# Pairing a minibinder with a phospholipase D-like domain

A protein strand that mixes charged and greasy residues is a demanding surface to bind. A partner must replace the hydrogen bonds its backbone makes with water and cover its nonpolar side chains without stranding a charge. A 64-residue minibinder faces that problem here, on a phospholipase D-like domain-containing protein from Actinomycetes. Every structure and outcome below reflects how a computational model sees the interface, and none is a laboratory measurement.

Target sequence: MGVFEHPALLDRALETAERRLLLIAPWIRRAVVTTDFLSKLERRLKAGVQVTIAHGYGDDDRGSDDDAIRRLGNLASRFENFSFVRLPNTHAKVLIFDDVWVSTSFNWLSFRGDPDRTYRMEEGTLVAIPKRVDEEYRRFEDVINKQQV

Starting binder: PYRIIVLLRGGPTDDDVRAAIDRVKARHLDDLNVKLLEITVVRDEARGTATIVLDLLGYNPADQ

Predicted structure:
Amino acid sequence: MGVFEHPALLDRALETAERRLLLIAPWIRRAVVTTDFLSKLERRLKAGVQVTIAHGYGDDDRGSDDDAIRRLGNLASRFENFSFVRLPNTHAKVLIFDDVWVSTSFNWLSFRGDPDRTYRMEEGTLVAIPKRVDEEYRRFEDVINKQQV
Amino acid sequence: PYRIIVLLRGGPTDDDVRAAIDRVKARHLDDLNVKLLEITVVRDEARGTATIVLDLLGYNPADQ
């Protein structure tokens, strides 16, 4: 099923988002945050897309690569429409772009496994109902505002 | 038209598929004024996956 091939969905969001792009991943790895990824992201930012990337579950963010964090932070410093934030209390794996909301057990910004998936059937859900996507987007905006760090 | 797509991996049973449909209805549809037009289930036995597509018709509540 092509729509749940994780890199393809992320690539679609980076190529096509016109209004908003929200990415929540517990940790961020350099294998995902490539020069190509950053170039595509910058194109969305130059087009005026509101971008939010949230990461950093846990007390010390040891699951993320420092260079990936630095490169994203540098990009965020150049664009007022890019919020790059840490959410230490949130272990969500969410991609929202425009009117599409995707939720999976799969980490969007890391390919190191989630140990819980070795014992469970994996599930991914894509919701393309604008009202539901708006509700979830606003919910995460509220979460981010409350965890201002 | 609106759509929800669910992918199940790990050799889902028929009960797993029904439970996923019920969960999606309860989570996303029960409190919306939408009409369920069709549910399509496609299995790939070789990969152990099931893809569930719910096609929906949305109502516009702004009309008074």
């Amino acid at each position: 099923m092509g729509v749940f091939e994780h890199p393809a969905l992320l690539d679609r969001a980076l190529e096509t988002a016109e209004r908003r792009l929200l990415l929540i991943a517990p940790w961020i790895r350099r294998a995902v945050v490539t020069t190509d990824f950053l170039s595509k992201l910058e194109r969305r930012l130059k087009a005026g897309v509101q971008v939010t990337i949230a990461h950093g579950y846990g007390d010390d963010d040891r699951g993320s690569d420092d260079d990936a964090i630095r490169r994203l932070g540098n990009l965020a410093s150049r664009f007022e429409n890019f919020s790059f934030v840490r959410l230490p209390n949130t272990h969500a794996k969410v991609l929202i772009f425009d009117d599409v909301w995707v939720s999976t057990s799969f980490n969007w910004l890391s390919f190191r496994g989630d140990p819980d998936r070795t014992y469970r059937m994996e599930e991914g859900t894509l919701v393309a109902i604008p009202k539901r996507v708006d509700e979830e987007y606003r919910r995460f905006e509220d979460v981010i505002n409350k965890q201002q760090v | 038209p609106y759509r929800i797509i669910v992918l199940l991996r790990g050799g889902p049973t028929d009960d797993d598929v029904r439970a996923a449909i019920d969960r999606v209805k309860a989570r996303h549809l029960d409190d919306l004024n939408v009409k369920l037009l069709e549910i399509t289930v496609v299995r790939d036995e070789a990969r152990g996956t099931a893809t569930i597509v719910l096609d929906l018709l949305g109502y516009n509540p702004a009309d008074q």

The binder's first strand runs along target residues E122 to A128, with backbone hydrogen bonds from binder positions 3, 5, 7 and 9. Each design is made from and compared with the reference, the best design so far. Residues belong to the binder unless marked as the target's.

## 1. What do I5T, R9P and V53T do?

The predicted effect is strongly negative, and no reliable pose emerges. In the reference, I5 covers target V3 and F4, R9 pairs with the backbone of target E122, and V53 has no steady contact. Threonine is less greasy than isoleucine and proline lacks a backbone NH, so weakened packing and strand pairing are both plausible causes.

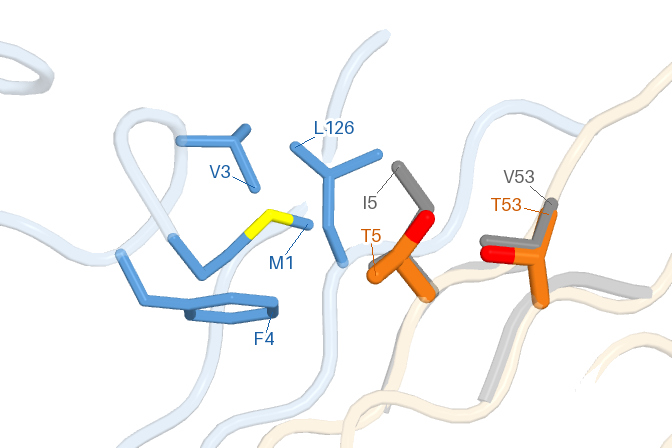
I5T and V53T laid onto the reference pose near target V3, F4 and L126, with old side chains gray, new ones orange and target residues blue. These views use one predicted model apiece and draw its polar contacts as dashes; the discussion ignores those that don't recur across predictions.

## 2. How do R3Q, I5W and R23K fare?

Their predicted effect is also strongly negative, leaving the binder's placement uncertain. R3 and I5 pair with target A128 and L126 in the reference, while helix residue R23 forms a salt bridge with target E123. Tryptophan may be too bulky beside target F4, but the edits cannot be judged separately.

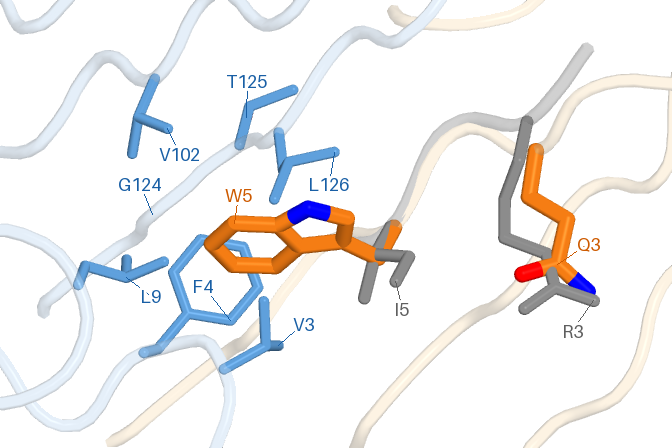
I5W and R3Q laid onto the reference pose near target V3, F4 and L126.

## 3. What follows from R3F, I4H and V6N?

A large negative effect is predicted, with no dependable pose. All three edits fall in the pairing strand, where I4 normally rests on target V127 and I129, and V6 on target E123. Polar replacements at 4 and 6 could undermine that packing or the strand itself.

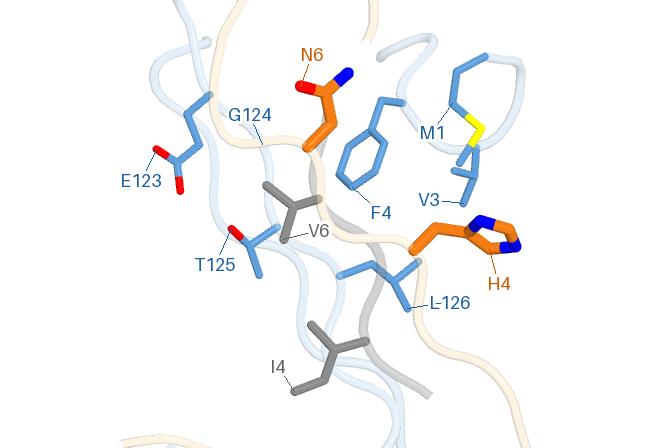
V6N and I4H laid onto the reference pose near target E123 to L126.

## 4. What happens with I5M, V6I and L8F?

The predicted effect is neutral. M5 keeps the backbone bond to target L126 but loses the packing on target V3 and F4. I6 and F8 retain their predecessors' contacts, while P12 leaves target M121. The strand seems to accept these nonpolar exchanges.

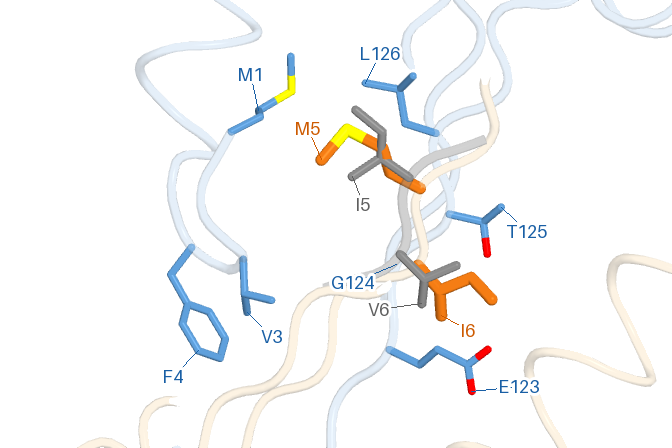
I5M and V6I beside target V3, F4, E123 and L126.

## 5. Does G11N change anything?

Here too the predicted effect is neutral. Neither glycine nor asparagine at this loop position touches the target steadily. Neighbouring P12 loses its contact with target M121, apparently at little cost.

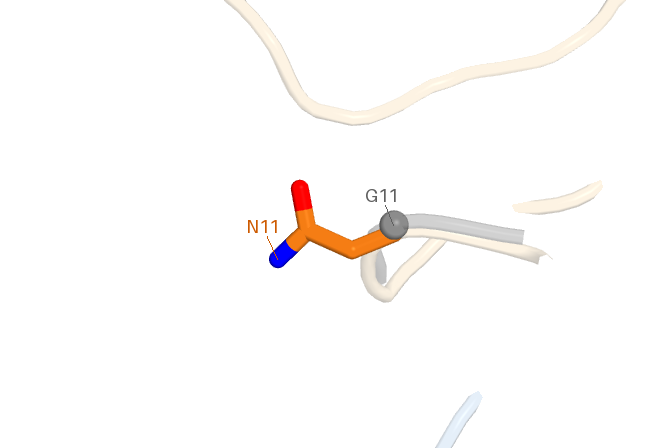
G11N, with no target residue close enough to draw.

## 6. Where do Y2N, R9V and D16E lead?

The predicted effect is negligible. N2 only grazes target I129 and P130, which tyrosine covered, and P12 again leaves target M121. V9 keeps the backbone bond to target E122 and adds packing there, while E16 stays on target M121. Small gains and losses may cancel.

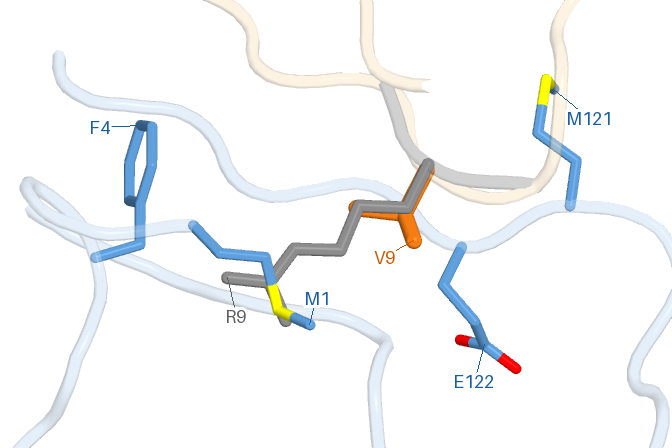
R9V near target F4, M121 and E122.

## 7. What does R3F do alone?

Its predicted effect is positive, and this design becomes the reference. Arginine offered only a backbone bond to target A128. Phenylalanine keeps it and lays its ring on target L126 and A128, although L8 loses target M121. Covering this nonpolar patch probably explains the gain, and the result points to the other edits as the trouble in design 3.

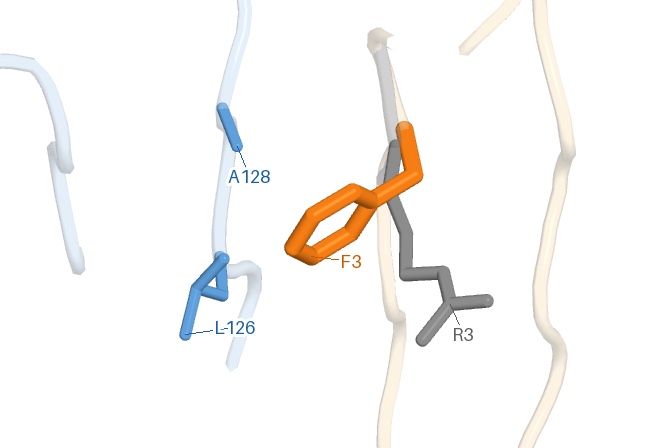
R3F beside target L126 and A128.

## 8. How do F3G, I5L and L56M compare?

Together they have a negative predicted effect. G3 and L5 keep their backbone bonds but give up packing on target L126 and A128, and on target V3 and F4, respectively. M56 still touches target I129, Y2 no longer does, and H28 gains a backbone bond to target R132. Lost nonpolar cover is the likely cost.

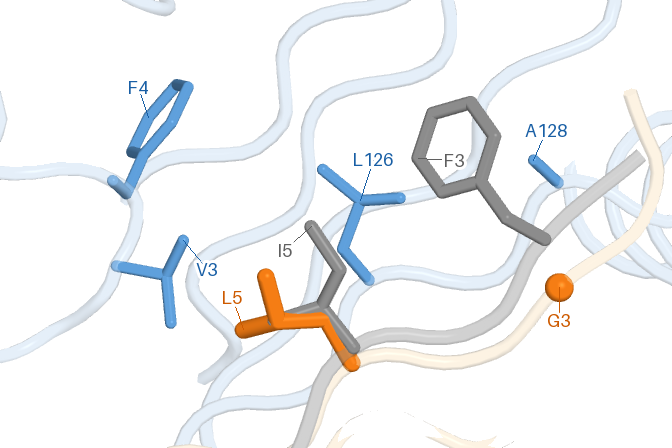
I5L and F3G near target V3, F4, L126 and A128.

## 9. What comes of I4V, K25H and H28T?

The predicted effect is neutral. The shorter V4 holds target V127 but misses target I129. In the helix, H28 packed against target W101, V127 and R132; threonine keeps the V127 contact and makes a backbone hydrogen bond with R132. Position 25 has no steady contact either way.

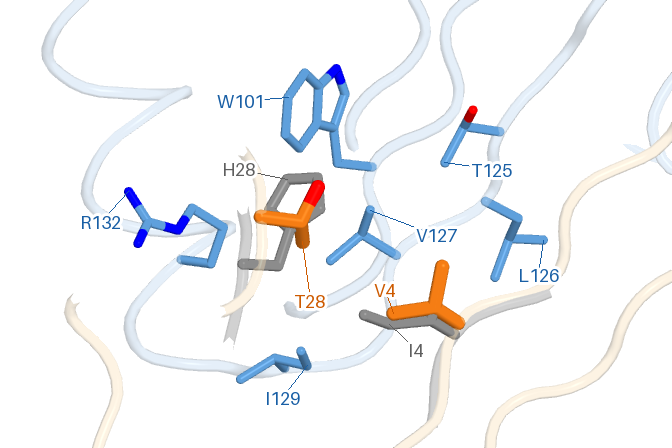
I4V and H28T near target W101, V127, I129 and R132.

## 10. What about F3Y, V6I and D31K?

On balance, the predicted effect is neutral. Tyrosine covers target L126 and A128 as phenylalanine does, and I6 stays on target E123. The loop edit D31K removes a salt bridge with target R132, and R27 now lies near that like charge, yet no net penalty appears.

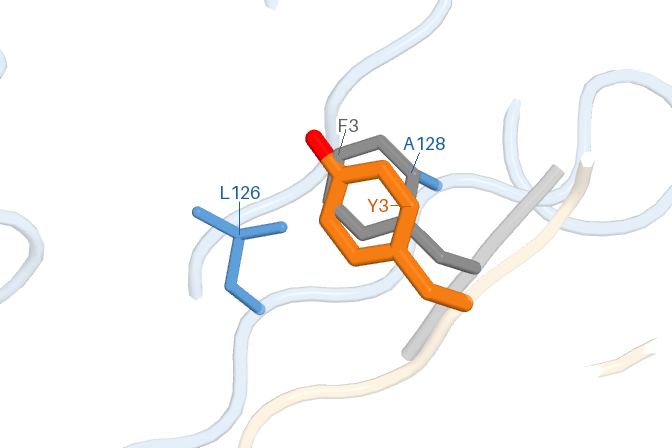
F3Y beside target L126 and A128.

## 11. Does V6I matter by itself?

Its predicted effect is negligible. Both residues pack on target E123, and both are beta-branched side chains suited to a strand. The extra carbon finds no new partner.

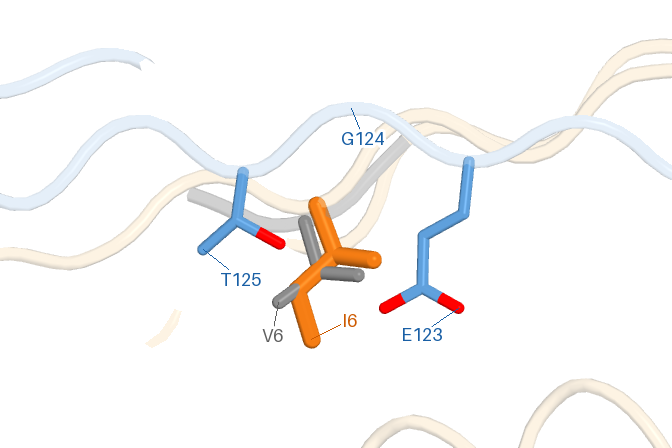
V6I beside target E123, G124 and T125.

## 12. How does the binder take I4F, L7M and L32G?

The predicted effect is sharply negative, and no trustworthy pose remains. In the reference, I4 and loop residue L32 both touch target I129, while L7 packs on target F4 and pairs with target G124. Crowding at 4, altered packing at 7 or a looser loop could each contribute.

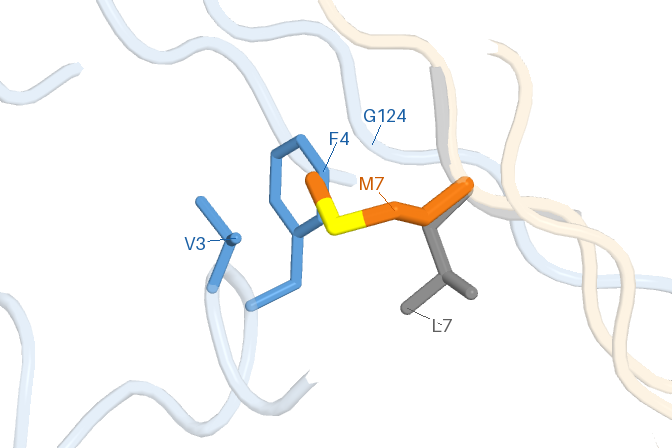
L7M laid onto the reference pose near target V3, F4 and G124.

## 13. What does L32A do?

This edit has a neutral predicted effect. Alanine gives up leucine's contacts with target I129 and K131 but still touches target R132, and D31 gains a backbone bond to target K131. A large side chain seems unnecessary here.

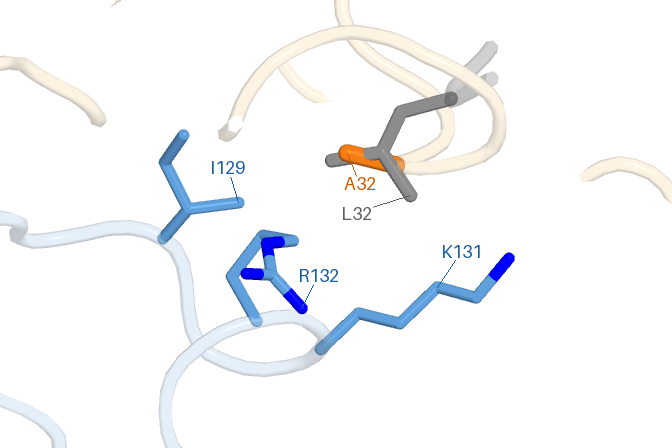
L32A near target I129, K131 and R132.

## 14. Does R9H make a difference?

The predicted effect is again neutral. Like valine earlier, histidine preserves the backbone bond to target E122 and packs against that residue. Position 9 appears to depend more on its backbone than on a positive charge.

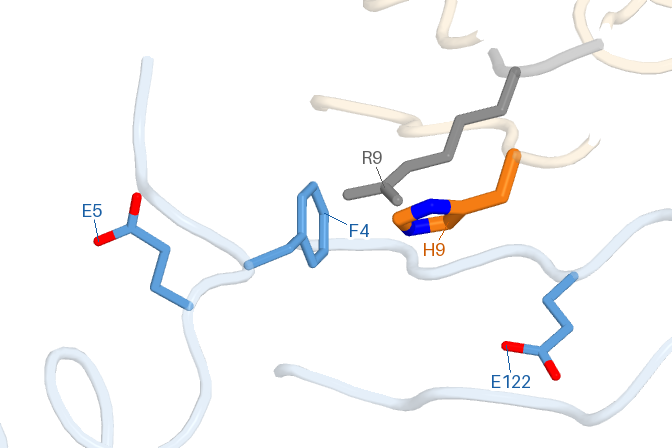
R9H near target F4, E5 and E122.

## 15. What is the result of H28E?

The predicted effect is negative. Glutamate still touches target W101 and V127 and forms a salt bridge with target R132, so the contacts alone do not explain the decline. Perhaps stripping water from a carboxylate beside nonpolar residues costs more than the bridge repays.

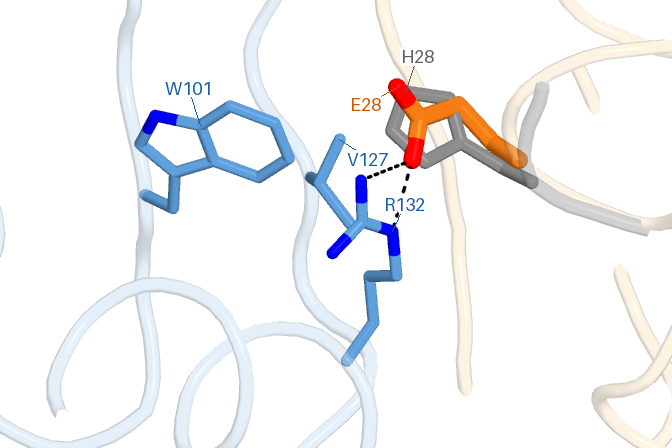
H28E among target W101, V127 and R132.

## 16. How does T51V fare?

Its predicted effect is neutral. Threonine, on the third strand, only brushes target M1, and valine makes no steady contact. H28 picks up a backbone bond to target R132 without an evident benefit.

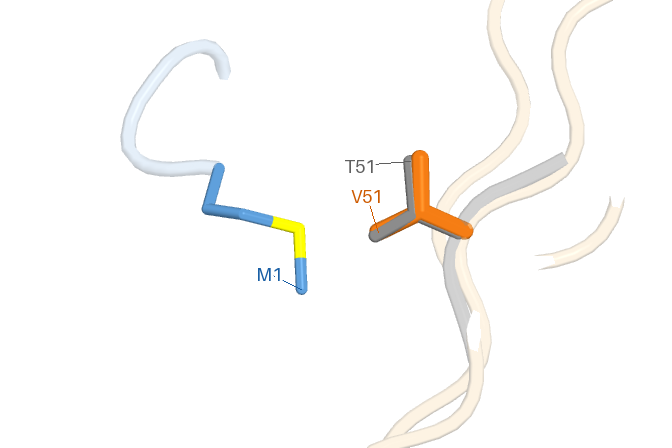
T51V near target M1.

## 17. What happens with F3V, R9V and H28F?

A negative effect is predicted. The binder's V3 keeps its backbone bond but no longer packs on target L126 and A128. V9 adds packing on target E122, and F28 retains histidine's partners. Losing the ring at 3 is the likeliest cause, though it is not tested alone here.

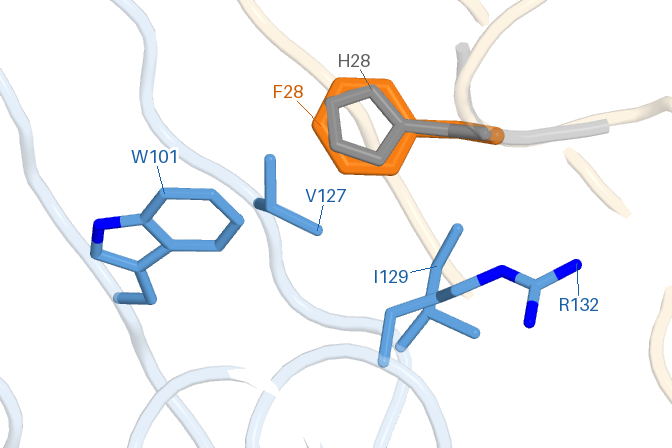
H28F near target W101, V127, I129 and R132.

## 18. What do I4V, H28T and K35P do?

The predicted effect is strongly positive, and this design becomes the reference. V4 and T28 behave as in design 9, both touching target V127, with T28 making a backbone bond to target R132. Loop position 35 has no steady contact before or after. Elsewhere, D30 gains a backbone bond to target R132, and Y59 replaces Y2 on target I129.

Design 9 differs only in carrying K25H instead of K35P. Proline may stiffen the loop in a helpful shape, or K25H may have masked a benefit of the shared edits.

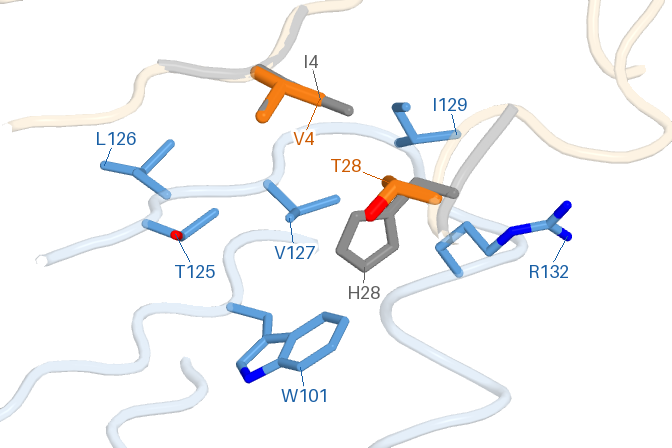
I4V and H28T beside target W101, V127, I129 and R132.

## What does this target want from a binder?

The best design overall is design 18, carrying R3F, I4V, H28T and K35P. It is predicted to be far better than the start, with a confidently modelled interface.

Final binder: PYFVIVLLRGGPTDDDVRAAIDRVKARTLDDLNVPLLEITVVRDEARGTATIVLDLLGYNPADQ

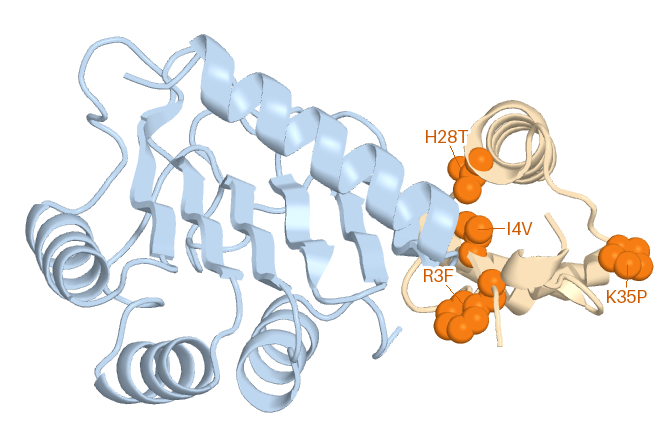
The whole final complex, with the target pale blue, the binder pale orange and side chains that differ from the start as orange spheres.

The predictions favor an unbroken strand whose positions 3, 5, 7 and 9 pair with target A128, L126, G124 and E122. Position 3 does best with an aromatic ring over target L126 and A128. Valine or isoleucine suits 4 and 6, while I5 and L7 cover target F4. Position 9 accepts several side chains.

Around that strand, the favored design keeps R23 against target E123, places a small, uncharged T28 by target V127 and R132, and has proline at loop position 35. L32, L56 and Y59 cover target I129.

The predictions argue against glutamate at 28, despite its salt bridge. With less certainty, since these edits came in groups, they also disfavor small residues at 3, proline at 9, polar residues at 4 to 6, and bulky rings at 4 or 5.